# Fitting a minibinder to a Bacteroidota N-acetyltransferase

Target N-acetyltransferase: MKHTRLTDALHRLFYEAWALYEQAFPLEERRPLPWQLEIMPHASYHFEVILQEEELIGILLWWGFDEVRYVEHFATAPALRGKGYGKVILQAFTDRDTRPVLLEVEPPESKVNRRRIRFYERNGFCLNHHFYQQPPYHQGQPPLTLRLMSYPTPITAGEAAAFARRHHPLIYRTAQ

Starting minibinder, 63 residues: MTIDEQFTAILEDLREAKNELTELLYNNNFSPGKEMELEDILEGIIYAYITTDKEQDKWRKSQ

Predicted structure:
């Protein structure tokens, strides 16, 4: 299994990876394409494609900061879902680096949401119950109320708020 | 110009078109519907670049 970081949308792997991204995430959960192209080369931003024997297995779009890794988007190829590839990719990611990991999930109010939370819990993530909102990618849309999951330990409400204050301006282009 | 050099020139033109359309979208406020139309064109330019790049490789290998 090979991880390749893309810094340019003209990379040969980009179009297939972008197609997977568009299939996996609705429009309101994605930044507009021009904005995505502008951030691709940013030192903190990682657009990773995961291959096995030259086949696209998944994508992992994440931000590396001094104190934390933030997983913005994570998806496996549709034909490979339910076959354990998600676990292998996630485990390789957590093992790669000692910095803690943060990601967002919808609250545990549906069967689908609870199944997704359970997947991360089985992989060592902790669900944090603190109030948390993701800023919108599109002007005029409201923020999304979500929950943070953290690896390998829970975080405090203060740590969640500090993450948002420090990093949301870059990630979501919020006004300071 | 050799055929290889012609492929290279096409690739540079596609890269420039991608950059210009990205700037157009970034620097202007279009309606959501118009934005989607222009973004689809941008994706098409990216696809054209990637496939032309692969065709240049096929040409190089056939020589």
């Amino acid at each position: 299994m090979k991880h390749t970081r893309l810094t340019d949308a003209l990379h040969r792997l980009f179009y297939e990876a972008w197609a997977l991204y568009e299939q996996a995430f609705p429009l309101e959960e994605r930044r507009p394409l021009p904005w995505q192209l502008e951030i691709m080369p940013h030192a903190s931003y990682h657009f990773e494609v995961i291959l096995q024997e030259e086949e696209l297995i998944g994508i992992l779009l994440w931000w590396g900061f001094d104190e934390v890794r933030y997983v913005e988007h994570f998806a496996t190829a549709p034909a490979l879902r339910g076959k354990g590839y998600g676990k292998v990719i996630l485990q390789a990611f957590t093992d790669r680096d000692t910095r803690p990991v943060l990601l967002e999930v919808e609250p545990p109010e549906s069967k689908v949401n609870r199944r997704r939370i359970r997947f991360y819990e089985r992989n060592g993530f902790c669900l944090n119950h603190h109030f948390y909102q993701q800023p919108p990618y599109h002007q005029g849309q409201p923020p999304l109320t979500l929950r943070l999951m953290s690896y390998p330990t829970p975080i405090t409400a203060g740590e969640a708020a500090a993450f948002a204050r420090r990093h949301h301006p870059l990630i979501y282009r919020t006004a300071q | 110009m050799t055929i290889d050099e012609q492929f290279t020139a096409i690739l540079e033109d596609l890269r420039e078109a991608k950059n210009e359309l990205t700037e157009l979208l970034y620097n202007n406020n279009f309606s959501p519907g118009k934005e989607m139309e222009l973004e689809d064109i941008l994706e098409g330019i990216i696809y054209a670049y990637i496939t032309t790049d692969k065709e240049q490789d096929k040409w190089r290998k056939s020589q």

The target site has a largely nonpolar centre, including L10, F14, Y15, L33, P34 and L37, bordered by charged D8, R12, E22, E38 and R173. The binder lays two helices across it. All structures and outcomes here are a model's predictions, plausible but untested by experiment. Each mutant is made from, and compared with, the best design so far.

## Around target P34, R12 and L10

Problem: Is binding gained or reduced with L to M at position 25?

Solution: Neither; predicted binding is unchanged. On the binder's first helix, either nonpolar side chain rests against target P34. Binder E39 adds a hydrogen bond to the backbone of target L33, without evident benefit. The starting design stays.

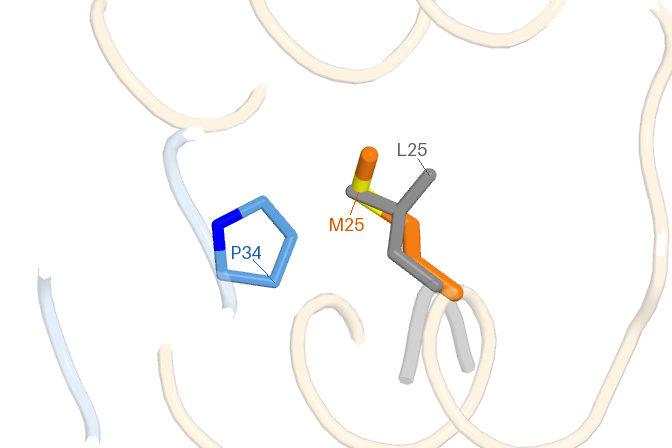
L to M at position 25 beside target P34, with the old side chain gray, the new one orange and the target blue. Dashes in these pictures mark polar contacts in a single prediction; the discussion ignores those that don't recur across predictions.

Problem: What happens to binding with D to E at position 57?

Solution: It probably stays level. The longer acid, on the second helix, loses packing against target R12 but preserves the salt bridge. The replacement is not kept.

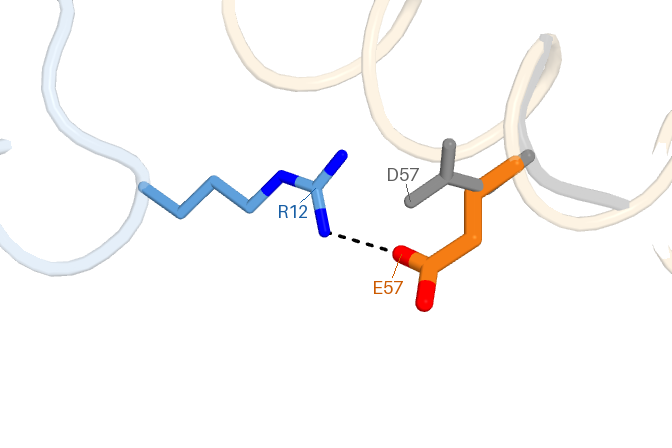
D to E at position 57, with target R12.

Problem: Tighter or looser binding after E to K at position 39 and D to L at position 57?

Solution: Much looser, the model predicts. Binder E39 originally touches target P34, and binder D57 pairs with target R12. The mutant reverses one charge and removes the other, but cannot be placed reliably, so the cause is unresolved.

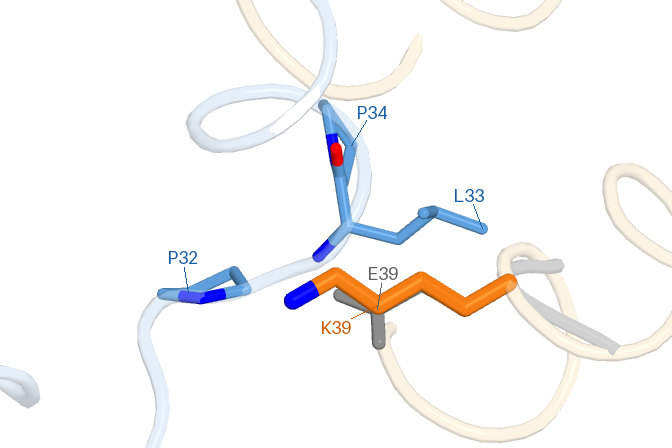
E to K at position 39, overlaid on the earlier pose near target P32, L33 and P34.

Problem: Do K to M at position 18 and E to D at position 23 make the binder less effective?

Solution: No; it is predicted to be about equally effective. On the first helix, methionine keeps lysine's contact with target L10 and also reaches L37, while neither acid at 23 holds a contact. Both replacements are set aside.

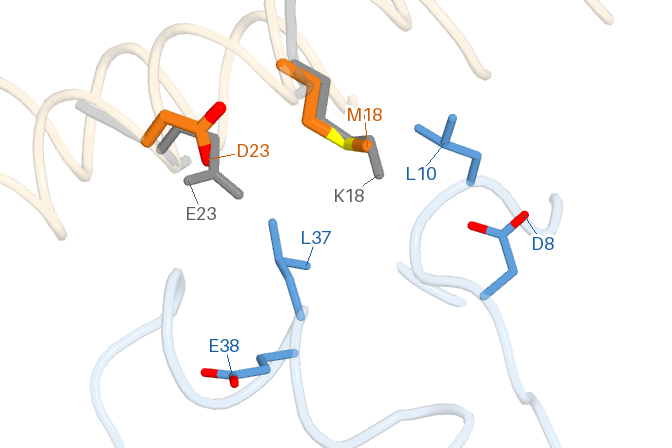
K to M at position 18 and E to D at position 23, with target D8, L10, L37 and E38.

Problem: Is the mutant with Y to K at position 49 and D to E at position 53 an improvement?

Solution: No, it is a large predicted step backward, with no dependable pose. Binder Y49 originally covers target L10, and binder D53 pairs with target R12. Swapping a ring for a charge beside leucine seems the harsher change, though neither is isolated.

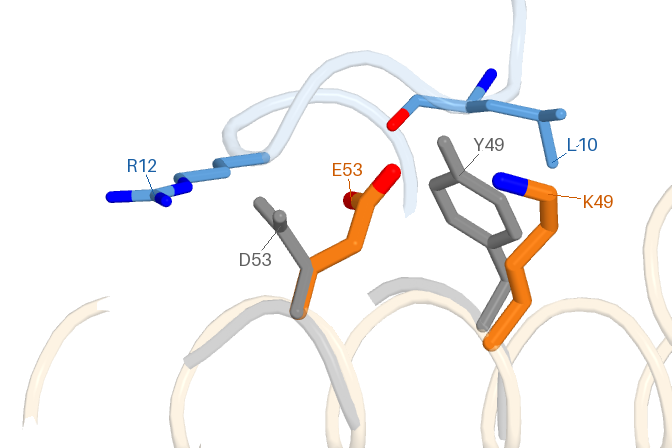
Y to K at position 49 and D to E at position 53, overlaid on the earlier pose near target L10 and R12.

## Near target E38 and D8

Problem: Is binding gained or reduced with E to K at position 23 and K to S at position 34?

Solution: Gained, in the model, and both are carried forward. Neither position touches the target steadily, before or after, but binder T22 now meets target L37 and E38, and binder Y26 meets target W35. Lysine may suit the vicinity of acidic target E38, although the credit cannot be divided.

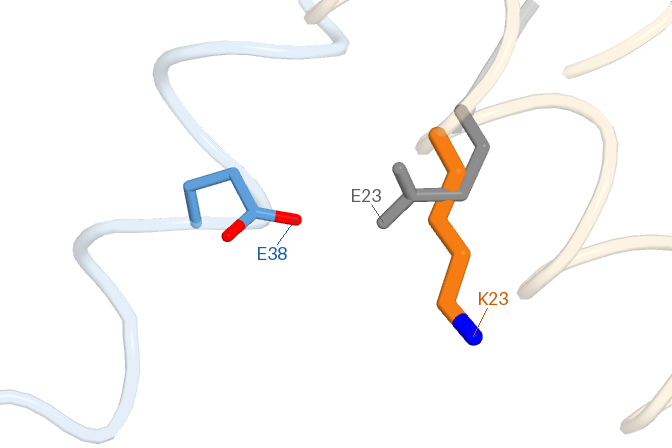
E to K at position 23, with target E38.

Problem: What happens to binding with R to D at position 15 and D to H at position 57?

Solution: It probably deteriorates. Binder D15 still touches target L10 but cannot replace arginine's salt bridge to target D8. Binder positions 57 and 53 both lose their bridges to target R12. Lost charge pairing plausibly explains the decline.

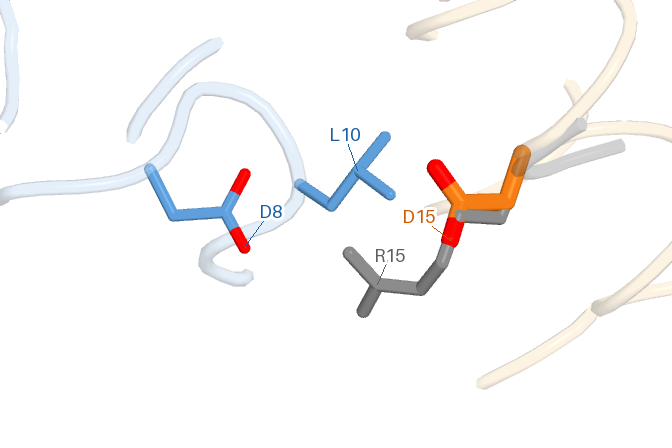
R to D at position 15, with target D8 and L10.

## The central patch and its neighbours

Problem: Tighter or looser binding after Y to I at position 47 and Y to D at position 49?

Solution: Far looser, by prediction, with no trustworthy pose. These second-helix tyrosines lie against target Y15 and L10, respectively. Removing both rings and putting an acid beside leucine probably spoils that packing.

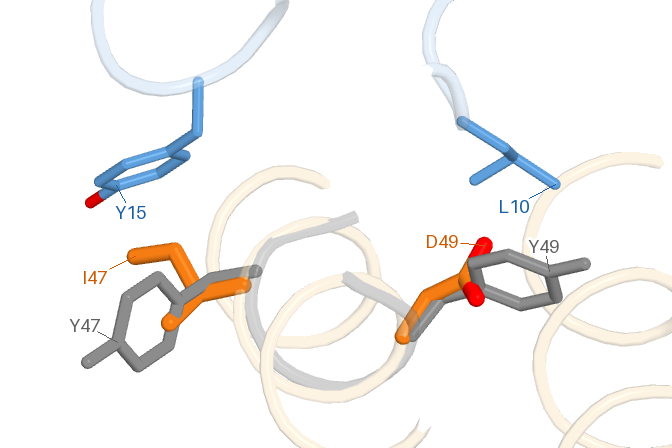
Y to I at position 47 and Y to D at position 49, overlaid on the earlier pose near target L10 and Y15.

Problem: Does I to W at position 46 render the binder less effective?

Solution: Yes, far less effective in the model. Binder I46 nestles among target A9, L10 and F14. The mutant finds no reliable placement, suggesting that tryptophan is too bulky for this space.

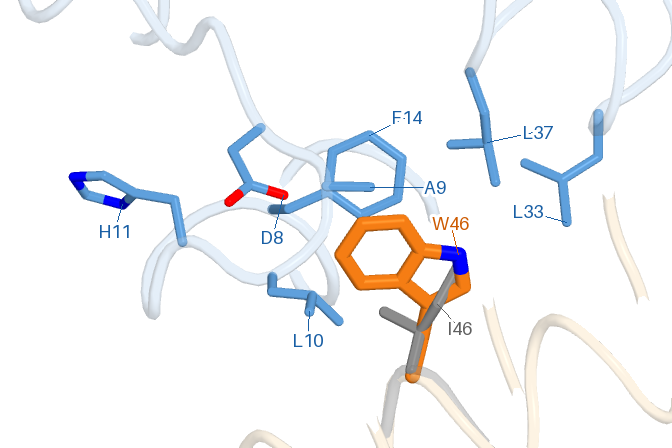
I to W at position 46, overlaid on the earlier pose among target A9, L10, F14, L33 and L37.

Problem: Does E to K at position 43 improve on the best design so far?

Solution: Yes, predicted binding improves. Binder E43 lies against target Y15 and W18, close to the like charge of target E22. Lysine forms a salt bridge with that acid and touches target L33, apparently turning repulsion into attraction. It is carried forward.

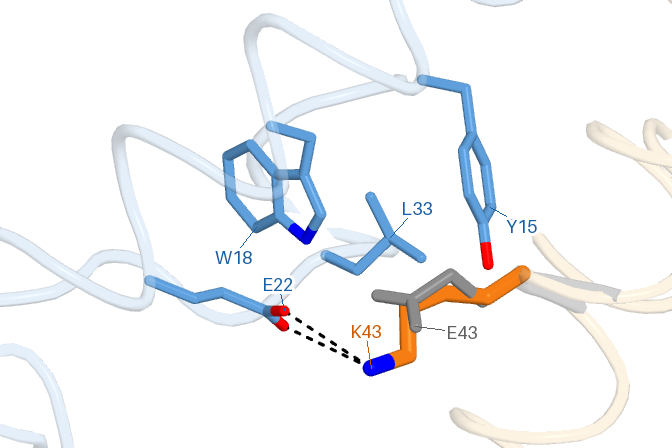
E to K at position 43, with target Y15, W18, E22 and L33.

Problem: Is binding gained or reduced with L to M at position 25 and P to F at position 32?

Solution: A gain is predicted, and both are kept. Binder M25 stays against target P34, while binder F32 reaches target L27, where proline had no lasting contact. Binder E39 also settles against target L33, hydrogen-bonding to its backbone, but nears acidic target E22. Since M25 alone was neutral earlier, the new ring is the likelier contributor.

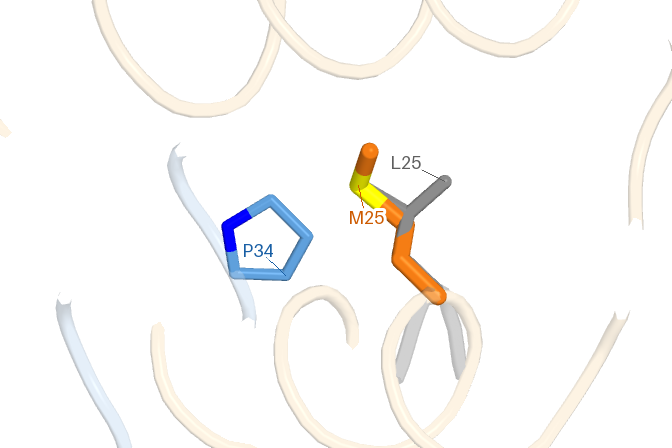
L to M at position 25, with target P34.

Problem: What happens when the binder carries I to T at position 46?

Solution: Binding probably deteriorates sharply. Smaller, more polar threonine keeps target L10 but loses A9 and F14, and binder T22 loses target L37. Alongside the tryptophan result, this suggests a need for a closely fitting nonpolar side chain.

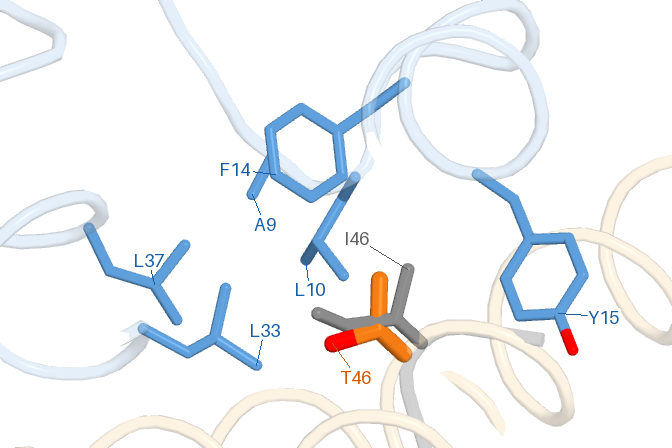
I to T at position 46, with target A9, L10, F14 and L37.

## The rim of the site

Problem: Tighter or looser binding after Y to H at position 26 and D to W at position 53?

Solution: Looser binding is expected. Binder Y26 spans target W35, E38 and R173; histidine instead touches target P34 and hydrogen-bonds to its backbone and to target E38. Binder W53 forfeits the salt bridge to target R12, and binder T22 and K54 lose packing. Either replacement could be responsible.

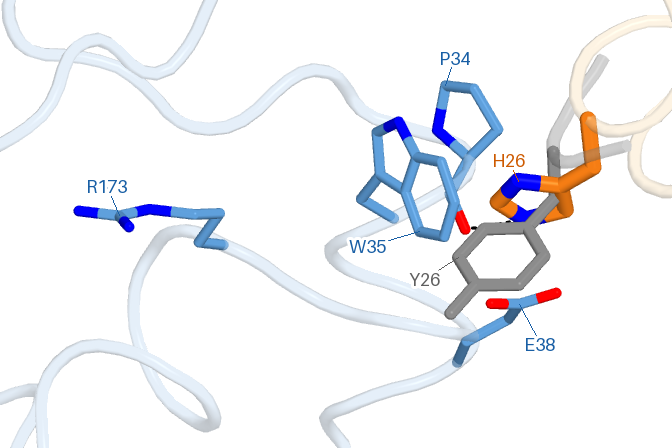
Y to H at position 26, with target P34, W35, E38 and R173.

Problem: Does D to K at position 53 make the binder less effective?

Solution: No; computed binding is about equal, and D53 stays. Binder positions 53 and 57 lose their salt bridges to target R12, and binder K54 leaves it too. These contacts therefore seem dispensable, shifting suspicion toward positions 15, 26, 39 and 49 in the earlier double mutants.

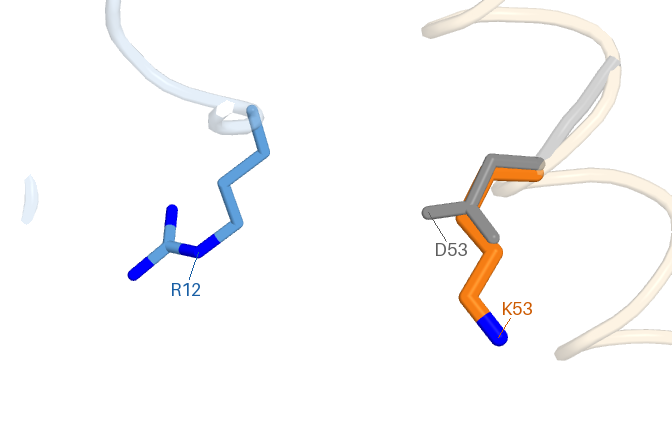
D to K at position 53, with target R12.

Problem: Is the mutant with K to A at position 18 and K to Q at position 54 an improvement?

Solution: No, it is a predicted step backward. Binder K18 lies along target L10 and L37, and binder K54 against target R12; neither new residue maintains contact. Methionine was tolerated at 18, so reach may matter more there than charge, though position 54 could contribute.

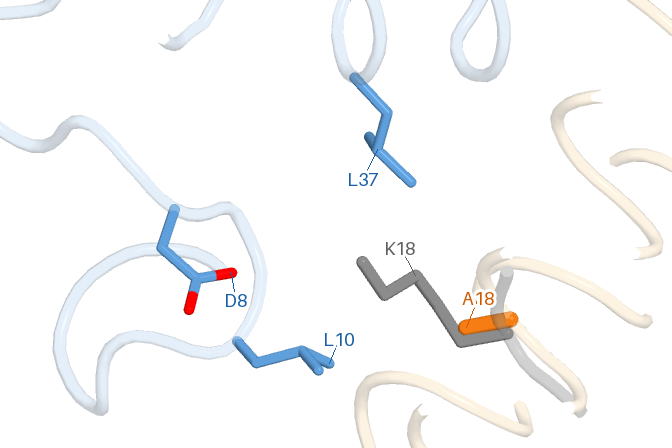
K to A at position 18, with target D8, L10 and L37.

Problem: Is binding gained or reduced with Y to K at position 26 and Y to M at position 49?

Solution: Greatly reduced, the model predicts. Binder K26 touches target P34 and W35 and pairs with E38, but loses R173. Binder M49 retains target L10, yet binder R15 and K18 leave it, and the bridge to target D8 breaks. New contacts with target H138 and Q141 suggest that the binder shifts without its two rings.

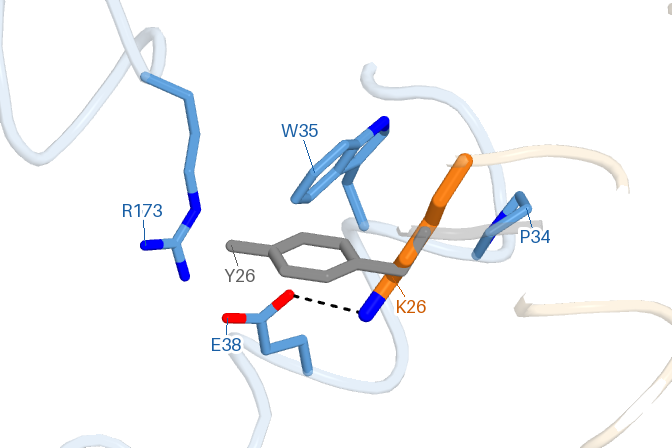
Y to K at position 26, with target P34, W35, E38 and R173.

## The whole interface

The best design overall: MTIDEQFTAILEDLREAKNELTKLMYNNNFSFGSEMELEDILKGIIYAYITTDKEQDKWRKSQ

It carries K23, M25, F32, S34 and K43, and is predicted to bind far better than the start, with a confidently modelled interface.

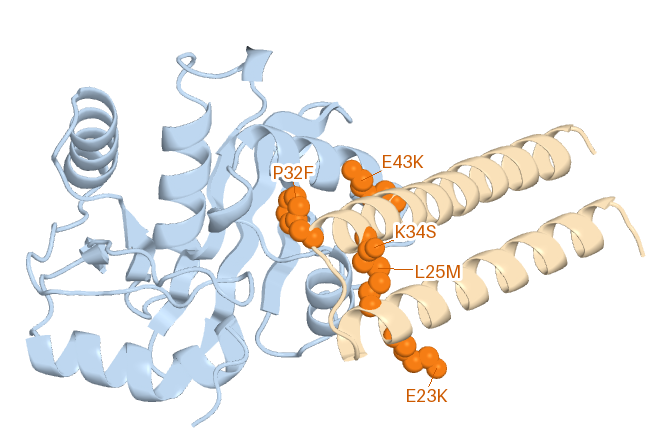
The final complex, with the target pale blue, the binder pale orange and side chains that differ from the start as orange spheres.

The predictions favor a medium-sized nonpolar residue at binder position 46, against target A9, L10 and F14, and a positive charge at binder position 43, facing target E22. Paired replacements suggest, less firmly, that the binder wants tyrosines at 26, 47 and 49, phenylalanine at 32, arginine at 15, a long side chain at 18, and K23 together with S34. Position 25 accepts leucine or methionine, and salt bridges to target R12 appear optional. The predictions argue against very bulky or small polar residues at 46, acids facing target E22 or D8, and stripping aromatic rings from the binding face.